The target is a bacterial ABC transporter Uup C-terminal domain-containing protein.

Target sequence: MERRTLEQLEAALDAVSRDLAPRVEELAQKSTEGALTPEEQREYAEIVRLNDRLSLLKLEAEEFWTMRAAS

Starting nanobody, numbered sequentially along the chain: EVQLVESGGGVVQPGGSLRLSCAASGYSFSYYYMYWYRQAAGIERELIASITPLGVTYYVKSVKGRFTISRDNSENTMYLQMNSLRAEDTGLYYCAKLVRLRLFGPIPSDSDYLYWGQGTLVTVSS

Predicted complex (target, then binder):
């Protein structure tokens, strides 16, 4: 039951990732070529901060459920 | 062309330390998760640590507190500091990156494909 909530979170994040990841790859290529506009630099910065924060949240949630399952 | 080159492996006594490096090229390193895996003889490769683009880290229980993953995005290099080494840490150590970028996934899933380096051998023996 409690694992189900984590699975729902993971599914939602996977859907957002499928929508955003192609754009991030495009920005990465532009960055390598020195072609990012100031607006695209800001867009990338926002996405990468979101990625790190939600990755941390996901890891903390998995650790929490793992510890509860072991107890 | 994506290239991942591990170095720093060697022979060390139990309780010793090693620092591994992974030099990356052929892609925008700072955009990707990076991973360390290891493989003991006759065993499937296992994830041991991961690091996000901005430095959030994850470790499996068997290495947490002993190993430290880090990255230098300006040098396109990832590191693994291994302390308090044990015999069970013996194996080939690989750095890895996702073939296709995925967000919100600091641990690779069954559907993820990875690029691998050649591996660097770590031997912990008396």
């Amino acid at each position: 039951m409690e694992r189900r909530t984590l699975e729902q979170l993971e599914a939602a994040l996977d859907a957002v990732s499928r929508d955003l990841a192609p754009r991030v790859e495009e920005l990465a290529q532009k960055s390598t070529e020195g072609a990012l506009t100031p607006e695209e630099q800001r867009e990338y910065a926002e996405i990468v901060r979101l990625n790190d924060r939600l990755s941390l949240l996901k890891l903390e949630a998995e650790e929490f459920w793992t510890m509860r399952a072991a107890s | 062309e994506v290239q991942l080159v591990e170095s720093g492996g060697g022979v060390v006594q139990p309780g010793g330390s090693l620092r591994l490096s992974c030099a990356a090229s052929g892609y925008s390193f700072s955009y990707y998760y990076m991973y360390w895996y290891r493989q003991a003889a006759g065993i499937e490769r296992e994830l041991i640590a991961s690091i996000t683009p901005l430095g959030v880290t994850y470790y499996v229980k068997s290495v947490k507190g002993r190993f430290t993953i880090s990255r230098d995005n300006s040098e396109n290099t990832m590191y693994l500091q291994m302390n308090s080494l044990r015999a069970e840490d013996t194996g080939l150590y690989y750095c890895a990156k996702l073939v296709r970028l995925r967000l919100f996934g600091p641990i690779p899933s069954d559907s993820d494909y990875l690029y691998w380096g050649q591996g660097t051998l770590v031997t912990v023996s008396s």

All structures and binding outcomes described here are computational predictions, not measurements.

## Step 1: P106T

P106T appears to have no effect on predicted binding. In CDR3, proline rests against target S55 and L59, whereas threonine keeps only L59, and binder F104 loses its contact with target L50. The starting design remains the running best.

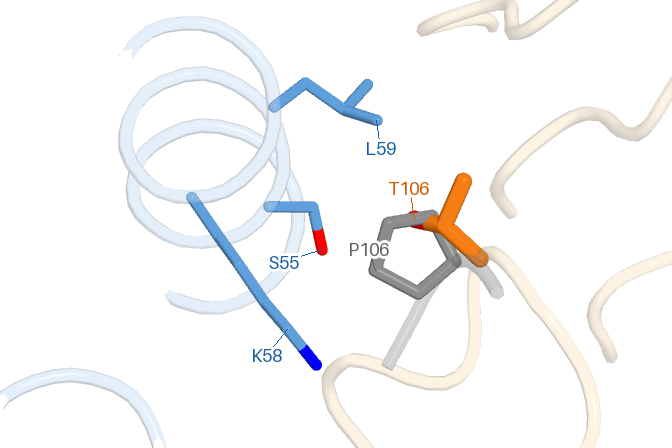
P106T, with the old side chain in gray, the new one in orange and target S55, K58 and L59 in blue. These views use one predicted model apiece and draw its polar contacts as dashes; a bond that most other predictions lack is treated as absent in the text.

## Step 2: G55Y+P106Y

Grafting G55Y+P106Y onto the running best loosens its predicted grip. CDR2 G55 originally grazes target D52, and P106 meets target S55 and L59. The variant cannot be placed reliably on the target, so crowding by either tyrosine is only a possible explanation.

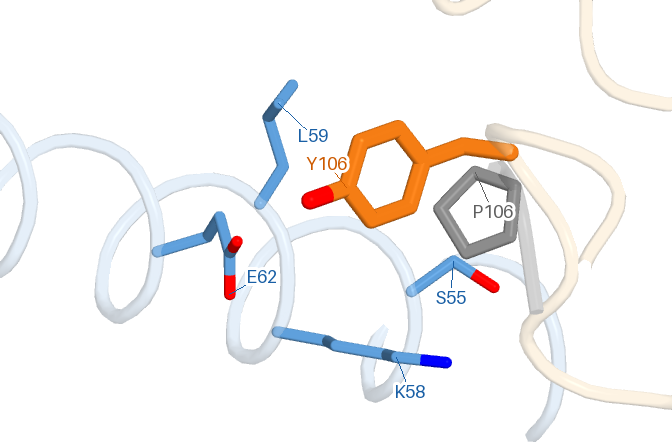
P106Y beside target S55, K58, L59 and E62.

## Step 3: G105S

G105S makes the nanobody a much stronger predicted binder and is carried forward. This CDR3 glycine brushes target S55 and K58, and serine brushes only S55. Binder R102 is no longer close to the similarly charged target K58. Serine gains no contact, so the benefit may come from a less flexible loop or reduced repulsion.

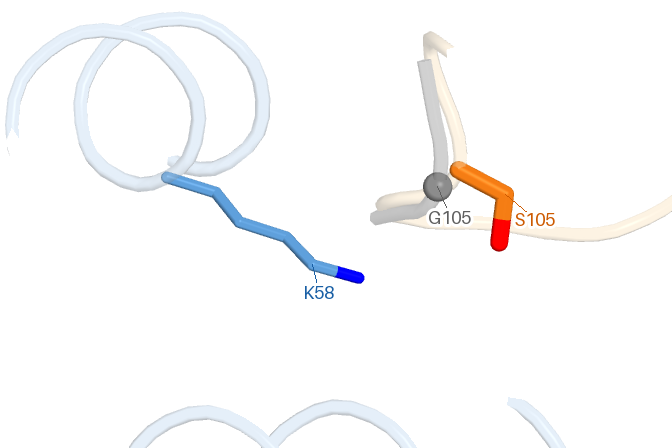
G105S beside target K58.

## Step 4: L101P

As far as predicted binding goes, L101P is neutral and is not kept. Proline retains this CDR3 position's contacts with target V24 and E25 but gives up A21. Binder S28 gains hydrogen bonds and R100 forms a salt bridge with target E25, while I107 loses target L59. These changes may offset one another.

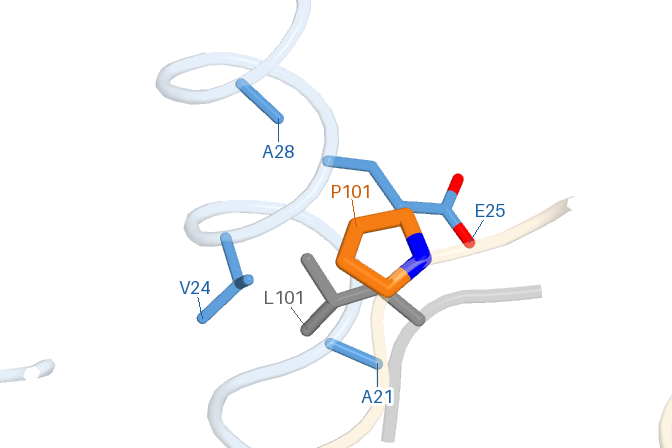
L101P with target A21, V24, E25 and A28.

## Step 5: S30R

S30R appears to impair modelled binding. Both serine and arginine make only marginal contact with target Y44 from this CDR1 position, so the contacts do not explain the loss.

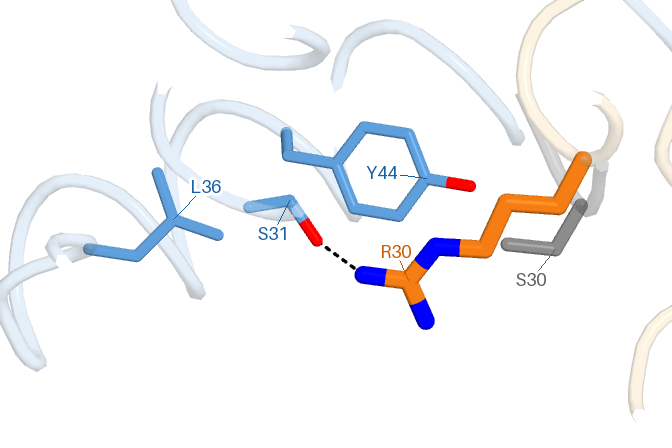
S30R with target S31, L36 and Y44.

## Step 6: R102A

Introducing R102A greatly loosens the predicted grip of the running best. The CDR3 arginine only skims target D14, S17 and A21, and alanine skims S17 alone. Such light contacts hardly account for the effect, although arginine may support the loop's shape or attract the acidic D14.

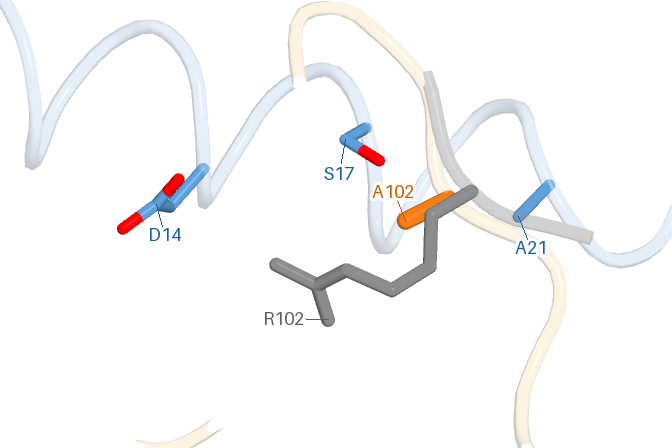
R102A near target D14, S17 and A21.

## Step 7: P53Y+L103Q

P53Y+L103Q leaves a much weaker predicted binder, with no dependable bound arrangement. Beforehand, CDR2 P53 sits against target V48, while CDR3 L103 contacts target S17, L20, V24 and N51. Polar glutamine may suit that partly hydrophobic patch poorly, but its effect cannot be separated from that of the bulky tyrosine.

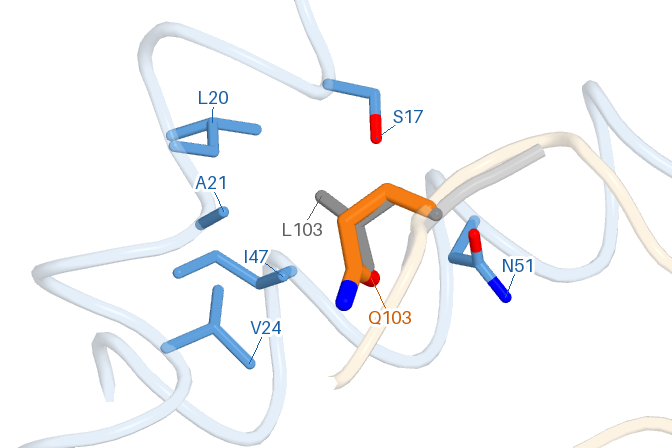
L103Q among target S17, L20, V24, I47 and N51.

## Step 8: Y31M+L54R

For predicted binding, Y31M+L54R is strongly detrimental. In CDR1, methionine keeps the tyrosine's contacts with target A28 and Y44, loses L27 and S31, and adds V48. In CDR2, arginine forms a salt bridge with target D52 but loses the leucine's backbone hydrogen bond to it and brings positive charge near target R49. Either mutation could be responsible.

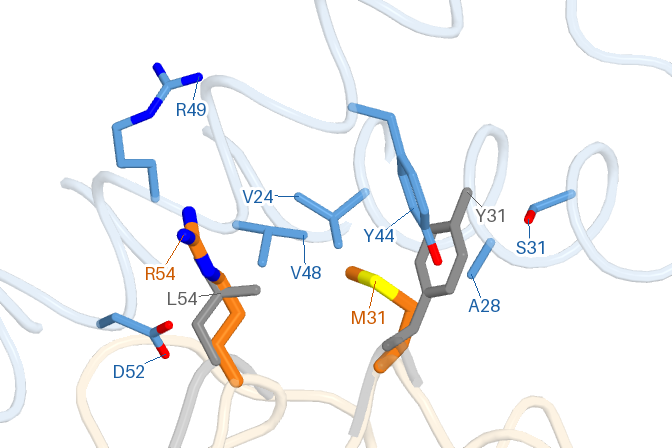
Y31M+L54R with target A28, S31, Y44, V48, R49 and D52.

## Step 9: F104K

F104K appears to impair modelled binding severely. The CDR3 phenylalanine nestles among target L13, V16, S17, L50, N51 and L54, and its backbone hydrogen-bonds to target N51 and K58. The lysine variant yields no trustworthy complex, plausibly because a charged side chain is costly to bury in this largely hydrophobic site between helices.

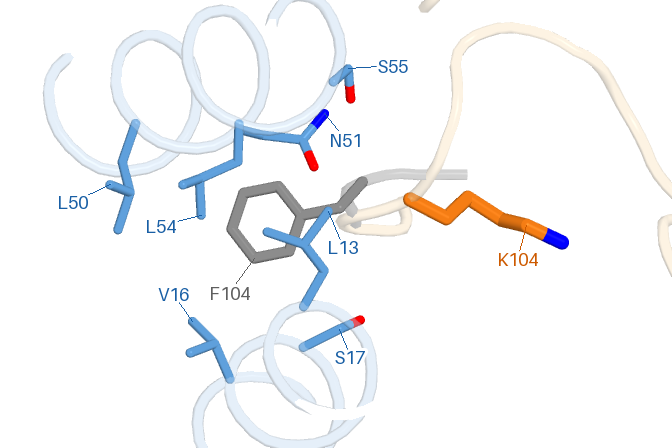
F104K among target L13, V16, S17, L50, N51 and L54.

## Step 10: S30Y+L103F

Grafting S30Y+L103F onto the running best sharply loosens its predicted grip. Y30 finds no stable partner, where serine had grazed target Y44. F103 gains target A21 but loses N51 and the backbone hydrogen bond to S17. Nearby binder F104 and P106 also lose contacts, although S28, V99 and R100 gain some. The larger ring may displace CDR3, but neither mutation is tested alone.

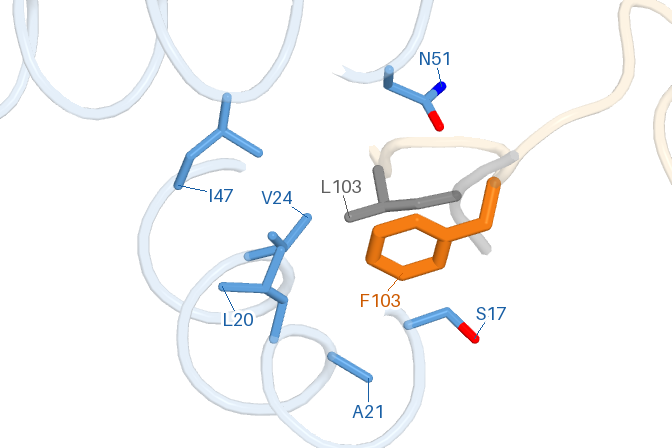
L103F among target S17, L20, A21, V24 and N51.

## Step 11: P106T

P106T now leaves the nanobody a much weaker predicted binder. Threonine only brushes target S55 and L59, against which proline rests. Binder L103 loses its backbone hydrogen bond to target S17 and I107 loses target L59, although R100 gains a salt bridge with target E25. The mutation is neutral in step 1, which suggests that the loop depends more on proline once S105 is present.

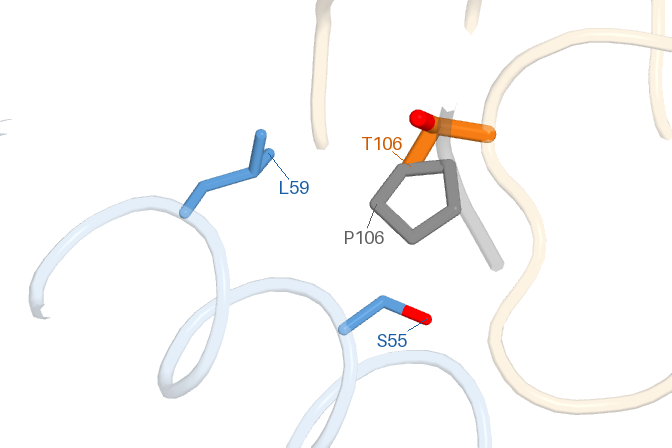
P106T beside target S55 and L59.

## Step 12: Y31W+L54E

In terms of computed binding, Y31W+L54E is detrimental. Tryptophan exchanges target L27 and S31 for V24. Glutamate loses the contact with target R49 and the backbone hydrogen bond to D52, and binder P53 parts from target V48. An acid beside D52 may be unfavorable, though the tryptophan could also contribute.

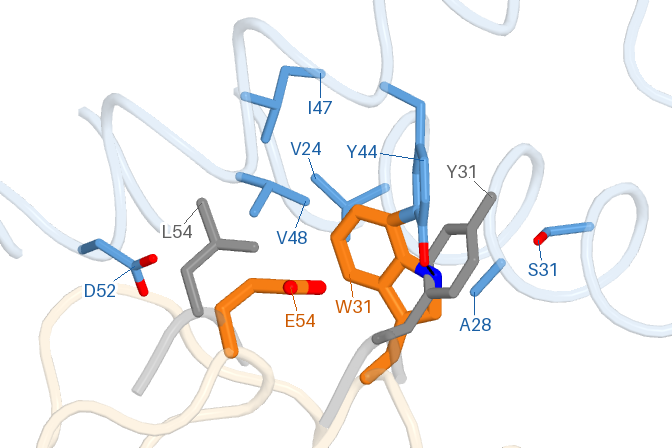
Y31W+L54E with target V24, A28, S31, Y44, V48 and D52.

## Step 13: Y33T+V56I

Y33T+V56I appears to improve predicted binding, and both mutations join G105S in the running best. In CDR1, threonine gives up the tyrosine's hydrogen bonds to target N51 and S55. In CDR2, isoleucine keeps target D52 but here loses L56. Binder L101 gains a backbone hydrogen bond to target E25, while R102 again approaches target K58. These contacts do not readily explain the gain, and neither mutation can be credited alone.

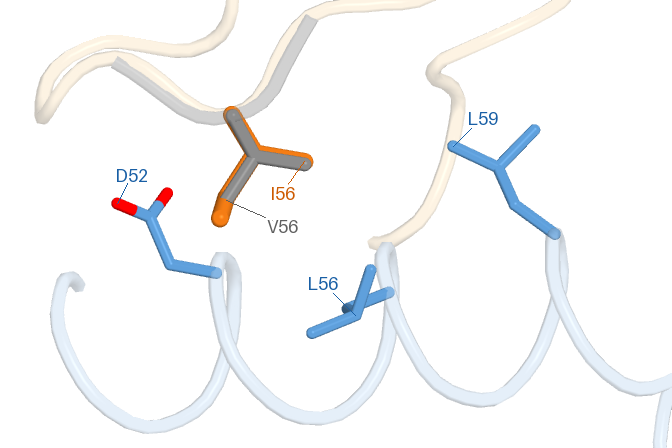
V56I beside target D52, L56 and L59.

## Step 14: S28R

Adding S28R to the running best leaves its predicted grip unchanged, and serine stays. This CDR1 serine hydrogen-bonds to target T32 and the backbone of A28. Arginine bonds instead to target S31 while still touching A28, which looks like an even exchange.

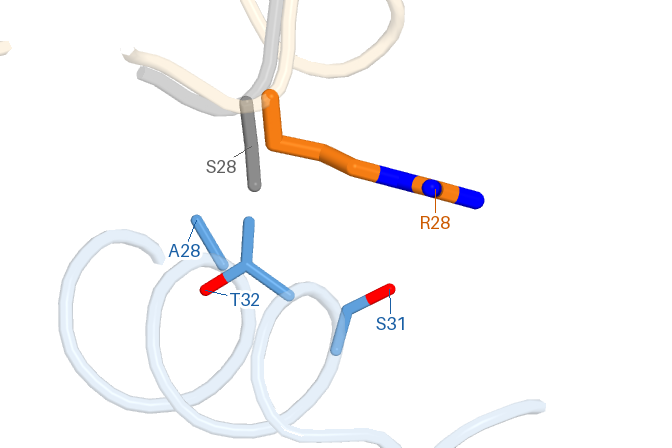
S28R beside target A28, S31 and T32.

## Step 15: L101P

L101P this time makes the nanobody a stronger predicted binder and is carried forward. Proline keeps target V24 and E25 but loses A21 and, lacking an amide hydrogen, the backbone hydrogen bond to E25. Binder S28 shifts from target A28 to S31, and Y31 exchanges target L27 for V48. Since only Y33T+V56I distinguishes this background from that of step 4, the pair may allow a stiffer CDR3 to sit more favorably.

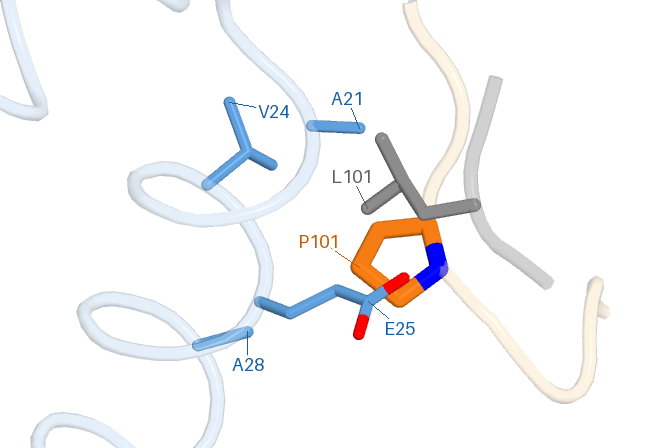
L101P with target A21, V24, E25 and A28.

## Step 16: T52K

As far as predicted binding goes, T52K is highly detrimental. The CDR2 threonine hydrogen-bonds to target D52, whereas the lysine variant cannot be positioned with confidence. Lysine complements the aspartate's charge but may be too long for the available space.

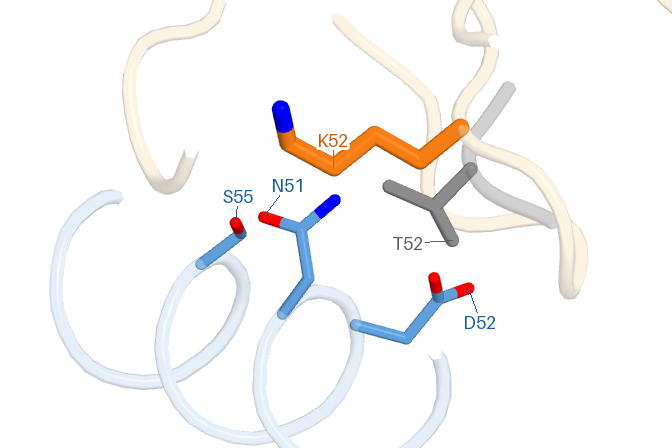
T52K near target N51, D52 and S55.

## Step 17: I107K

I107K appears to have no effect on modelled binding and is not retained. The CDR3 isoleucine lightly touches target L59 and E62, and lysine forms a salt bridge with E62. If that pair is exposed to solvent, its attraction may do little more than replace interactions with water.

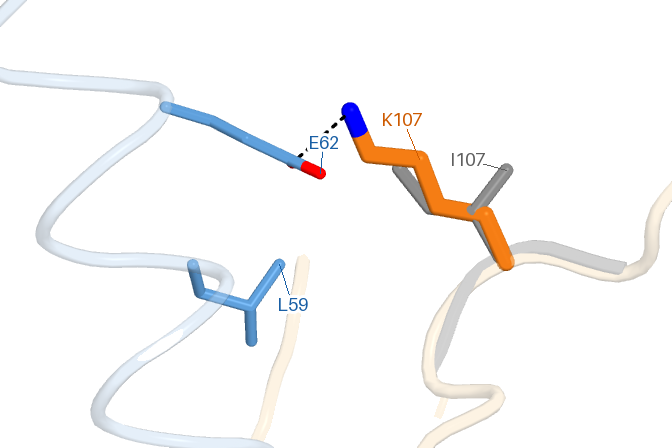
I107K beside target L59 and E62.

## Step 18: Y31F

Grafting Y31F onto the running best leaves its predicted grip unchanged, so tyrosine stays. Phenylalanine keeps target Y44 and V48 and trades S31 for V24 and A28, suggesting that the hydroxyl is dispensable.

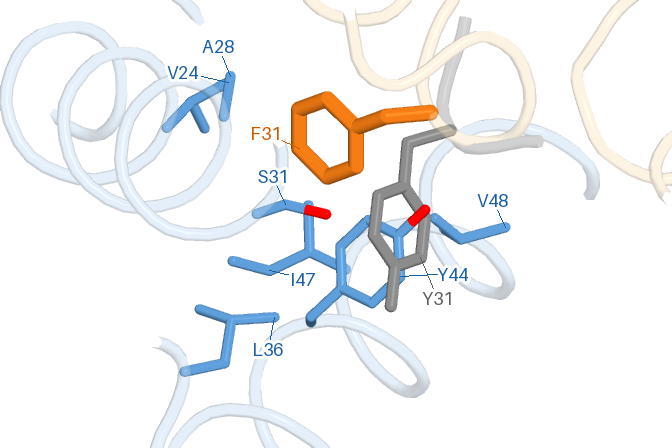
Y31F among target V24, A28, S31, Y44 and V48.

## The final design

The best design overall carries Y33T+V56I+L101P+G105S. Its interface is modelled with confidence, and it is predicted to bind far better than the starting nanobody.

Final sequence: EVQLVESGGGVVQPGGSLRLSCAASGYSFSYYTMYWYRQAAGIERELIASITPLGITYYVKSVKGRFTISRDNSENTMYLQMNSLRAEDTGLYYCAKLVRPRLFSPIPSDSDYLYWGQGTLVTVSS

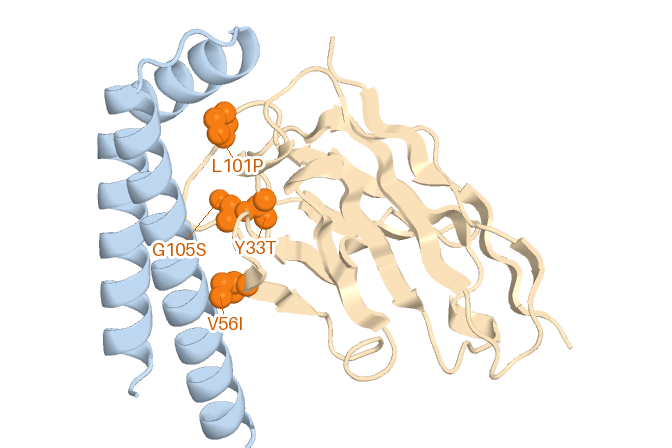
The whole final complex, with the target in pale blue, the binder in pale orange and side chains that differ from the start as orange spheres.

The predictions favor a CDR3 that presents hydrophobic side chains to the target's helices, with F104 among target L13, V16, L50 and L54, and L103 against target L20, V24 and I47. Around these, they favor S105 over glycine, R102 over alanine, and prolines at 101 and 106, perhaps for loop shape. The value of each proline depends on the rest of the sequence.

In CDR2, the favored arrangement has the small, polar T52 and the loop backbone hydrogen-bonding to target D52, with P53 and L54 covering target V48. T33 and I56 are favored as a pair. In CDR1, tyrosine or phenylalanine at 31 suits target Y44 and V48.

Binder positions 28 and 107 tolerate a positive side chain without predicted gain, but the predictions argue against lysine at 52 or 104 and arginine at 30. They also disfavor a charge at binder position 54 and glutamine or phenylalanine at 103, although that evidence comes only from paired mutations.